The target, a bacterial Tail Collar domain protein: MVPYIGQIQAFPYTFAPHNWVLCDGRLLQVNENLALFSLLGTTFGGDGRTTFGLPNLTGAEPDANMRYYIALDGSYPQRS

The starting binder, a nanobody (VHH) of 123 residues: QVQLQESGGGLVQAGGSLRLSCAASGRTSSLHVIGWFRQAPGKEREFVTAIHIIFGPTNYADSVKGRFTISRDNAKNTAYLQMNSLKPEDTAVYYCAGSTRFNRGGPGRTQYWGQGTQVTVSS

Backbone model:
């Protein structure tokens, strides 16, 4: 089973799984993440020219030993 | 696995129009988003616009909104960038980018780039 691009999941890891990134509000490069940018735009920051932001979910985890990650790749979600 | 080839660049006077094409070949069934980027000398490559192969245009950079239109011909596996009301600041090398669906075979590139086409807008 593959994730949706942009799916957010809490994992109990000290590392990001392959193709996932910590939801810490960092900026990503648009030219490396075209599909994710096409979904998020600048909703979570960035200039929409070269950068866009991820959600910052630090401190919103259900357990102190979990972290939220966002999938960079996967199935492109459909609009119904 | 996917090759992208831009065409349609050239020299045009300010206020003029150009239409760029991005022709995709290879395993094109895996493409789901096609985008245009541009890079002026001494500047970072920047986003212009993108189109989803099914859902249509997704985003336009603020600097081109209302002047540029992205479209796609699914039968030809080609995306187009119609550039109207061109300004000298639109001068750049324009790159086509393609994003593919999830790579089932493990880690690999999901983004592909063309070689670029020069657009020069004279005043």
């Amino acid at each position: 089973m593959v994730p949706y691009i942009g799916q957010i999941q809490a994992f109990p890891y000290t590392f990001a799984p392959h193709n996932w990134v910590l939801c810490d509000g960092r900026l990503l490069q648009v030219n490396e993440n075209l599909a994710l940018f096409s979904l998020l735009g600048t909703t979570f920051g960035g200039d929409g020219r070269t950068t866009f932001g991820l959600p910052n979910l630090t401190g919103a985890e259900p357990d102190a030993n979990m972290r939220y990650y966002i999938a960079l790749d996967g199935s492109y979600p459909q609009r119904s | 696995q996917v090759q992208l080839q831009e065409s349609g660049g050239g020299l045009v006077q300010a206020g003029g129009s150009l239409r760029l094409s991005c022709a995709a070949s290879g395993r094109t069934s895996s493409l789901h988003v096609i985008g245009w980027f541009r890079q002026a000398p001494g500047k970072e490559r920047e986003f212009v616009t993108a189109i989803h192969i099914i859902f249509g245009p997704t985003n336009y950079a603020d600097s081109v909104k209302g002047r540029f239109t992205i479209s796609r011909d699914n039968a030809k596996n080609t995306a187009y960038l119609q550039m109207n009301s061109l300004k000298p600041e639109d001068t750049a090398v324009y790159y086509c980018a393609g994003s593919t669906r999830f790579n089932r075979g493990g880690p690999g590139r999901t983004q592909y780039w063309g070689q670029g086409t020069q657009v020069t807008v004279s005043s």

Residues are numbered sequentially along each chain, not by an antibody scheme. All structures and binding effects here are computed estimates that experiments would have to confirm.

The site centres on a largely helical stretch of the target, Val30 to Leu39, flanked by loops carrying Arg49 and Asp73 to Arg79. The binder's framework residues Phe37, Phe47 and Trp113 cover part of the helical stretch, and its Glu46 forms a salt bridge with target Arg49. His32 and Val33 in CDR1 and His52 and Phe55 in CDR2 gather around target Tyr76. In CDR3, Phe102 rests against target Val2, Asp73 and Gly74, while Gln111 hydrogen-bonds to the backbone of target Asn31, Asn33 and Leu34.

Each round makes substitutions in the best binder so far, called the reference.

## Round 1

Should His52 to Phe, Phe55 to Gln and Ala97 to Ile be considered a gain-of-binding combination?

Prediction: No, it loses binding, and the starting design remains the reference. Phe52 keeps the contact with target Tyr76 and adds Ala35 and Ser38, Gln55 hydrogen-bonds to target Gln78, and Ile97 reaches target Asn31 and Leu34. However, binder positions 32, 33 and 55 all lose their packing against target Tyr76, which may outweigh the gains.

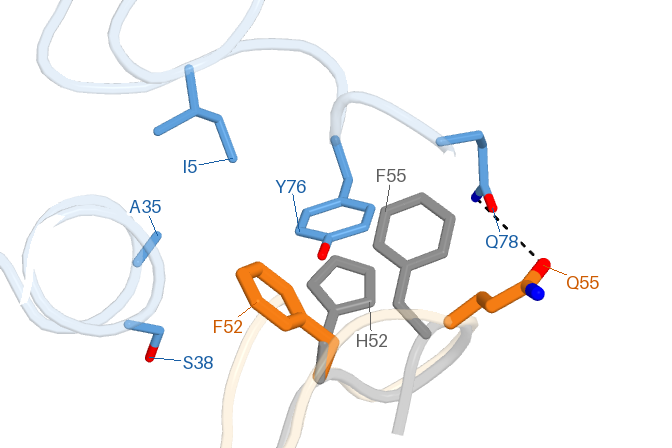
Phe55 to Gln and His52 to Phe near target Ser38, Tyr76 and Gln78, with the old binder laid onto the new pose, old side chains gray, new ones orange and target residues blue. Only one of the repeated predictions is pictured each time, with dashes for its possible hydrogen bonds; the text goes by what most predictions agree on, which may be fewer bonds.

## Round 2

Is the variant with His52 to Val, Asn59 to Thr and Thr110 to His worse at binding than the reference?

Prediction: Yes, worse. Val52 still meets target Tyr76, but Thr59 gives up the contact with target Ser38, and His110 finds no lasting partner. Binder Thr58 also leaves target Ser38, and Phe55 leaves target Tyr76, suggesting a looser fit along CDR2.

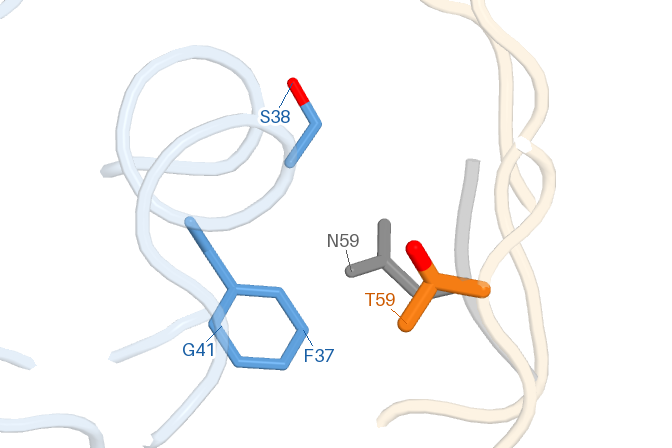
Asn59 to Thr beside target Phe37, Ser38 and Gly41.

## Round 3

Might the variant with Gly35 to Ile, Ser99 to Tyr and Gln111 to Trp be expected to bind more poorly?

Prediction: Yes, far poorer binding is expected, and the binder cannot be placed reliably. Tryptophan lacks the amide with which Gln111 bonds to the target backbone. The other substitutions put bulk where small residues skim target Leu34 and Ala35, so crowding could also contribute.

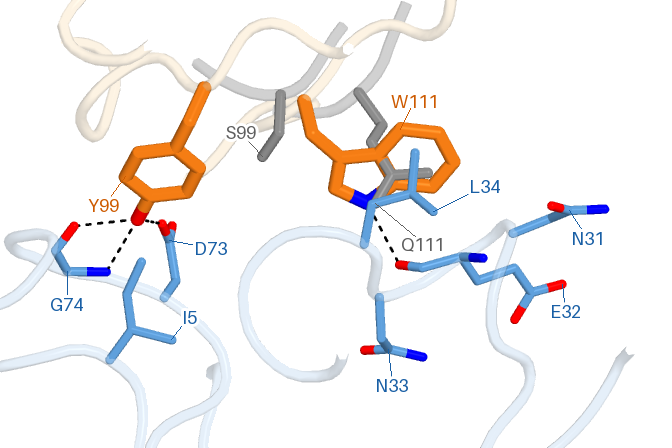
Gln111 to Trp and Ser99 to Tyr with target Asn31 to Leu34, Asp73 and Gly74.

## Round 4

For binding, is the variant with Ala50 to Ser, Phe55 to Tyr and Thr110 to Tyr an upgrade or a downgrade?

Prediction: A large downgrade. In the reference, Phe55 lies against target Tyr76 and Gln78, while Ala50 and Thr110 only graze target Leu34 and Asp73, respectively. The variant has no dependable binding arrangement, so contacts cannot identify the cause.

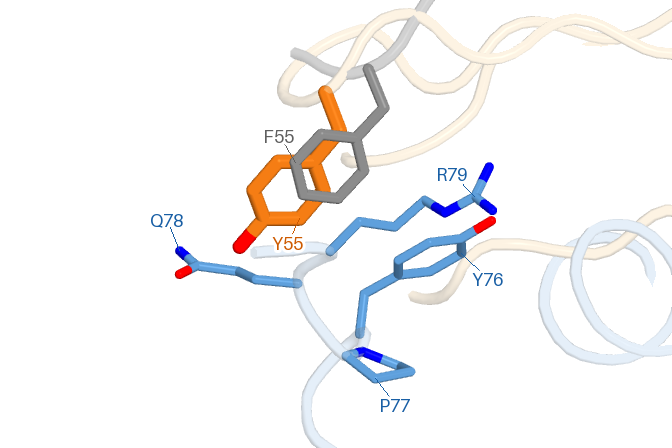
Phe55 to Tyr near target Tyr76 to Arg79, with the variant laid onto the reference pose.

## Round 5

What happens to binding with Val33 to His, Thr58 to Ala and Ser99 to Ala?

Prediction: It likely falls sharply, and the binder's placement becomes uncertain. Val33 normally nestles among target Leu34, Ala35 and Tyr76, a hydrophobic patch that may not suit a larger, polar histidine. Ala58 also trims a side chain that meets target Ser38, so the blame may be shared.

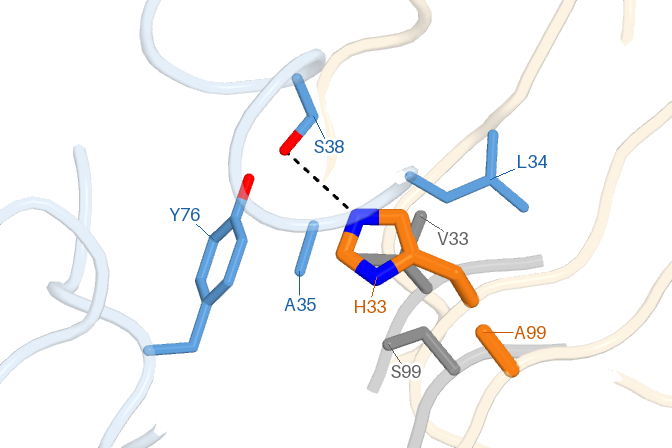
Val33 to His and Ser99 to Ala with target Leu34, Ala35, Ser38 and Tyr76.

## Round 6

Should Ile34 to Asp, Ser99 to Gly and Pro107 to Val be considered a gain-of-binding combination?

Prediction: No, it loses a great deal of binding. These positions have little or no target contact before or after, so the interface offers no explanation. Binder position 34 usually points into the nanobody core, where a charged aspartate could unsettle CDR1.

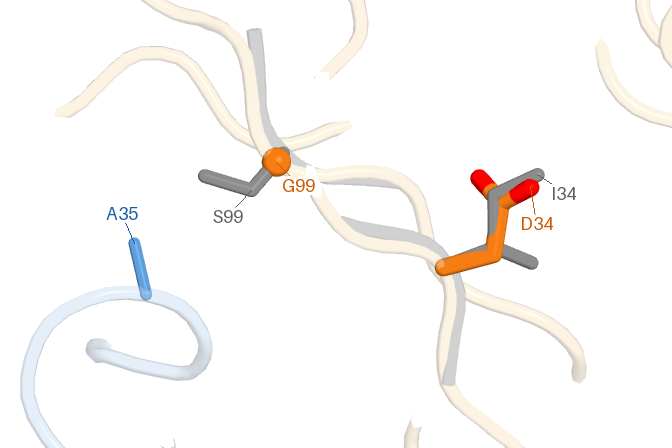
Ile34 to Asp and Ser99 to Gly near target Ala35.

## Round 7

Is the variant with Val33 to Arg, Phe55 to Met and Gln111 to Asn worse at binding than the reference?

Prediction: Yes, much worse, with no trustworthy model of the complex. Arg33 brings length and charge to the hydrophobic patch, and Met55 removes a ring beside target Tyr76. Asn111 keeps an amide but may be too short to reach the target backbone.

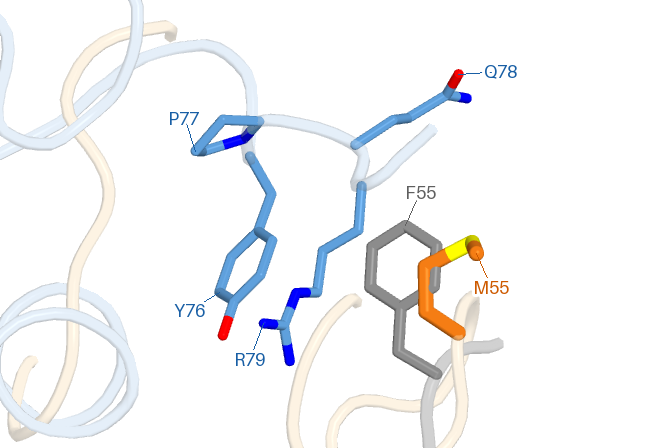
Phe55 to Met near target Tyr76 to Arg79, with the variant laid onto the reference pose.

## Round 8

Might Val33 to Leu, Asn59 to Leu and Ala97 to Trp be expected to weaken binding?

Prediction: Yes, much poorer binding is expected, and no clear docking position emerges. Val33 and Ala97 both lie near target Leu34, so enlarging them together may overfill that space. Leu59 also replaces a polar neighbour of target Ser38 with a greasy one.

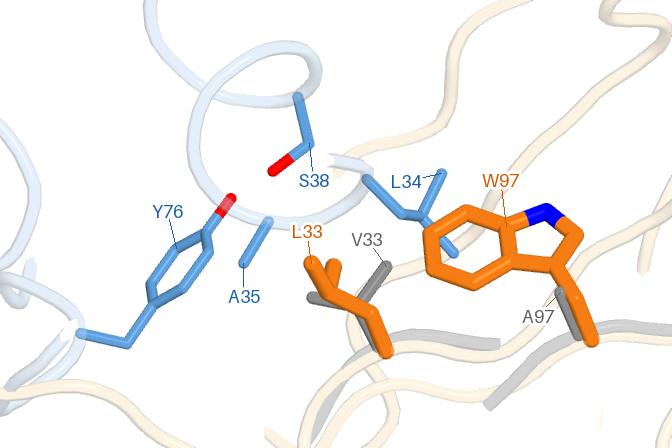
Val33 to Leu and Ala97 to Trp near target Leu34, Ala35 and Tyr76, with the variant laid onto the reference pose.

## Round 9

For binding, is the variant with Ala97 to Pro, Arg101 to Lys and Thr110 to Ser an upgrade or a downgrade?

Prediction: A downgrade. Like the residues they replace, Pro97 only brushes target Leu34, and Lys101 and Ser110 target Asp73. Binder His32 loses its contact with target Tyr76, which suggests an indirect effect on loop shape.

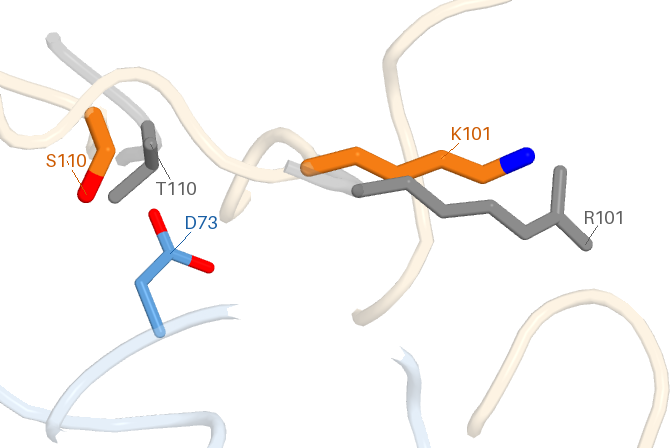
Arg101 to Lys and Thr110 to Ser beside target Asp73.

## Round 10

What happens to binding with His52 to Arg, Thr100 to Met and Thr110 to Lys?

Prediction: It likely goes up, and all three substitutions enter the new reference. Arg52 keeps histidine's contact with target Tyr76 and extends to target Ser38, hydrogen-bonding to its backbone. Binder Val33 gains target Ser38 and Phe55 gains target Arg79, although Phe47 loses target Leu34 and Phe102 loses target Asp73.

Met100 has no stable partner and Lys110 makes only glancing contact. Arginine's long reach and hydrogen-bond donors are therefore a plausible source of the gain, but its effect is not isolated.

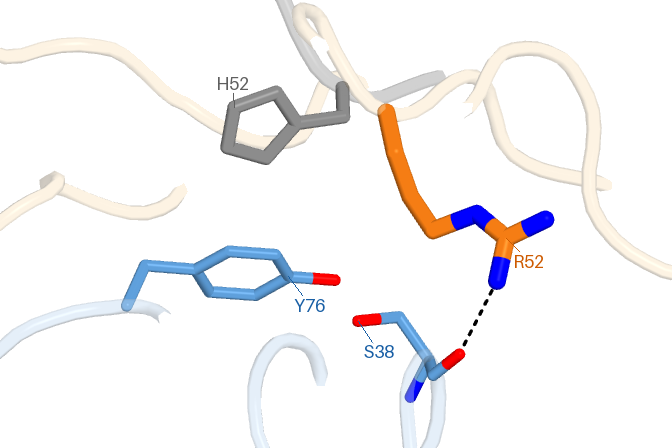
His52 to Arg with target Ser38 and Tyr76.

## Round 11

Should Ala50 to Phe, Arg52 to Leu and Arg101 to Met be considered a gain-of-binding combination?

Prediction: No, it loses binding. Phe50 adds packing against target Leu34, Phe37 and Ser38, but Leu52 cannot make arginine's bond to target Ser38. Met101 loses the backbone hydrogen bond between Arg101 and target Tyr76, and Phe55 slips off target Tyr76 and Pro77. The added hydrophobic surface apparently does not compensate.

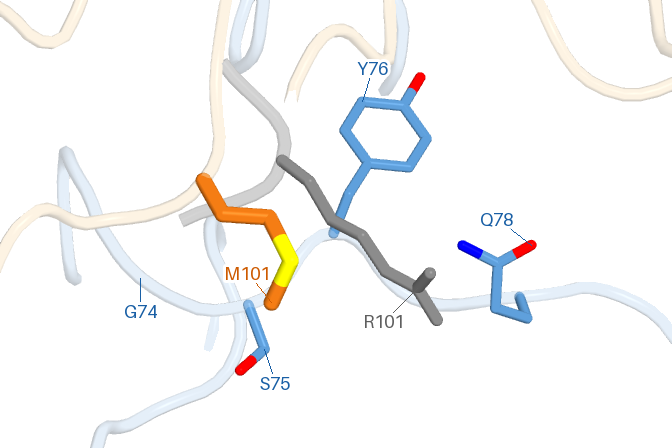
Arg101 to Met near target Gly74, Ser75, Tyr76 and Gln78.

## Round 12

Is the variant with Val33 to Ala, Ile54 to Val and Gln111 to Ser worse at binding than the reference?

Prediction: Yes, far worse, and its position on the target is unresolved. All three side chains shrink. Ile54 is peripheral, but Ala33 may leave a gap beside target Leu34 and Tyr76, and Ser111 probably cannot span the distance to the target backbone.

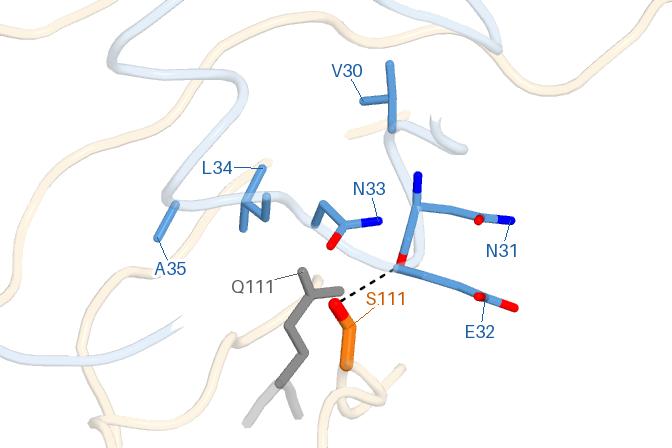
Gln111 to Ser beside target Val30 to Ala35.

## Round 13

Might the variant with Val33 to Phe, Phe55 to Leu and Asn103 to Asp be expected to bind more poorly?

Prediction: Yes, a steep loss is expected. Phe33 still meets target Leu34 and Tyr76, but Leu55 surrenders the packing along target Tyr76 to Arg79. Asp103 loses asparagine's packing and hydrogen bond with target Asp73, perhaps because the negative charges repel. Binder Gln111 also drops its bond to target Asn33.

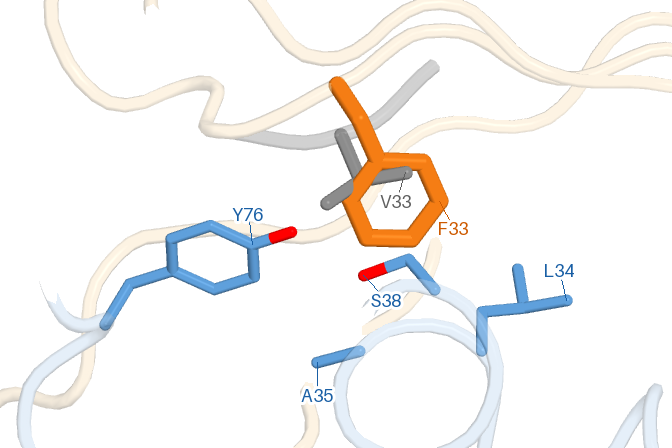
Val33 to Phe among target Leu34, Ala35, Ser38 and Tyr76.

## Round 14

For binding, is the variant with Phe55 to Gln, Ser99 to Gly and Arg101 to Gly an upgrade or a downgrade?

Prediction: An upgrade, and it becomes the reference. Yet each substituted position loses contact: 55 with target Tyr76 to Arg79, 99 with target Ala35, and 101 with the backbone of target Tyr76. Elsewhere, His32 gains a hydrogen bond to target Gln78 and Phe102 regains target Asp73, while Arg52 loses packing against target Ser38 and Gln111 its bond to target Asn33.

The glycines may together let CDR3 settle more comfortably. Gln55 and Gly99 also appear in the losing variants of rounds 1 and 6, so neither ensures a gain.

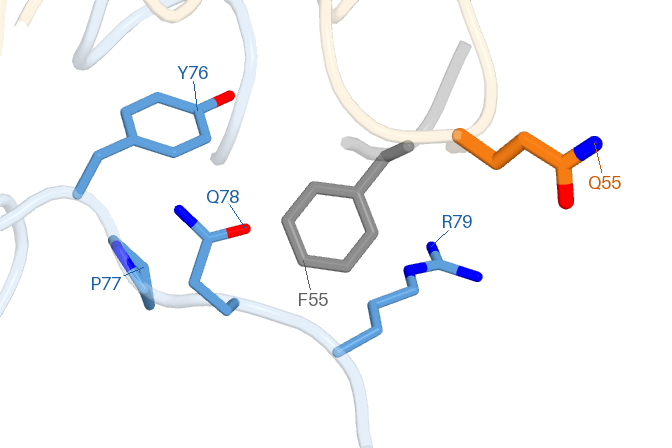
Phe55 to Gln beside target Tyr76 to Arg79.

## Round 15

What happens to binding with Ala97 to Ser, Gly99 to Ile and Gly101 to Ser?

Prediction: It likely goes down. Both serines stay marginal, while Ile99 presses against target Leu34 and Ala35, and binder Gln55 and Arg109 gain hydrogen bonds to the target. However, Phe102 loses its backbone bond to target Gly74, suggesting that CDR3 shape matters more here than added contact.

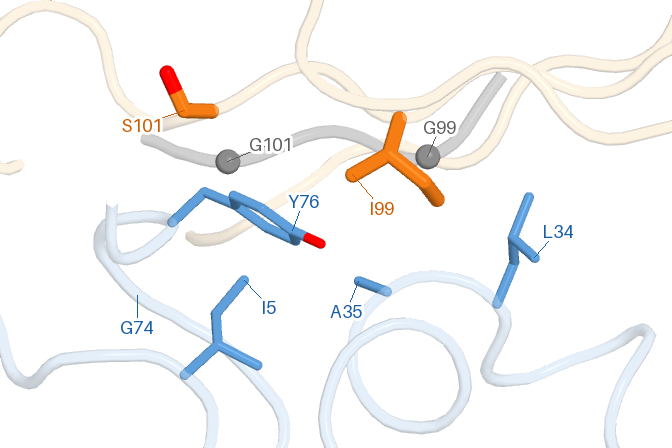
Gly99 to Ile and Gly101 to Ser near target Leu34, Ala35, Gly74 and Tyr76.

## Round 16

Should His32 to Lys, Arg52 to Leu and Gln111 to Asp be considered a gain-of-binding combination?

Prediction: No, it loses binding heavily, leaving no credible bound structure. Each replaced residue hydrogen-bonds to the target: His32 to Gln78, Arg52 to Ser38 and Tyr76, and Gln111 to Asn31 and Leu34. Leucine and charged aspartate have no side-chain donors, so much of that network is probably lost.

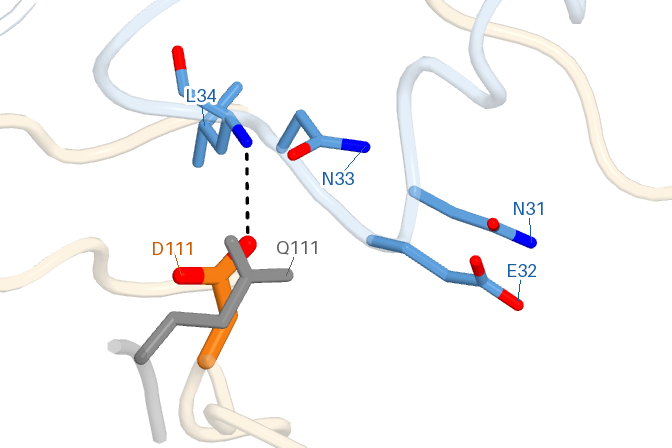
Gln111 to Asp beside target Asn31 to Leu34.

## The final design

The best predicted binder comes from round 14. It carries His52 to Arg, Phe55 to Gln, Ser99 to Gly, Thr100 to Met, Arg101 to Gly and Thr110 to Lys.

Its sequence: QVQLQESGGGLVQAGGSLRLSCAASGRTSSLHVIGWFRQAPGKEREFVTAIRIIQGPTNYADSVKGRFTISRDNAKNTAYLQMNSLKPEDTAVYYCAGGMGFNRGGPGRKQYWGQGTQVTVSS

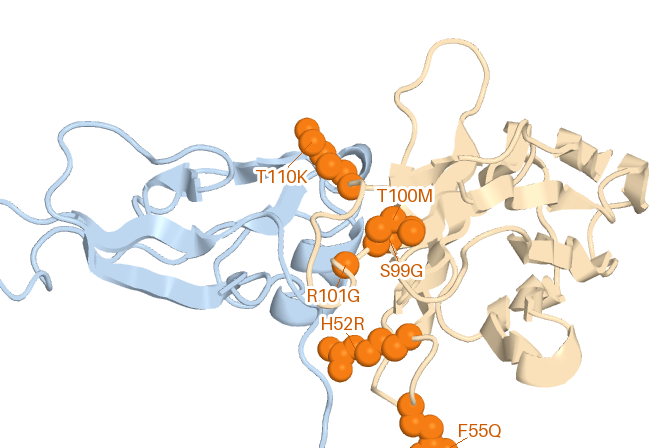
The whole final complex, with the target pale blue, the binder pale orange and side chains that differ from the start as orange spheres.

## What this target wants

Because substitutions always come in groups, preferences at single positions are inferences. The predictions favor a compact hydrophobic Val33 against target Leu34 and Tyr76, and Gln111, whose amide reaches the backbone of target Asn31 and Leu34. Every variant that changes either fares far worse. They also favor a long hydrogen-bond donor, Arg52, between target Ser38 and Tyr76, and glycines at binder positions 99 and 101 together with Gln55.

In that setting, binder His32 engages target Tyr76 and Gln78, and Phe102 lies against target Val2, Asp73 and Gly74. The framework aromatics Phe37, Phe47 and Trp113 cover the helical stretch, and acidic Glu46 pairs with target Arg49, though neither these residues nor Phe102 are ever varied.

The predictions argue against resizing binder Val33 or Gln111, placing hydrophobic residues at 52, replacing Ala97, or introducing aspartate at 34 or 103. Extra bulk near target Leu34 can add contact, but none of the variants that supply it is predicted to bind better.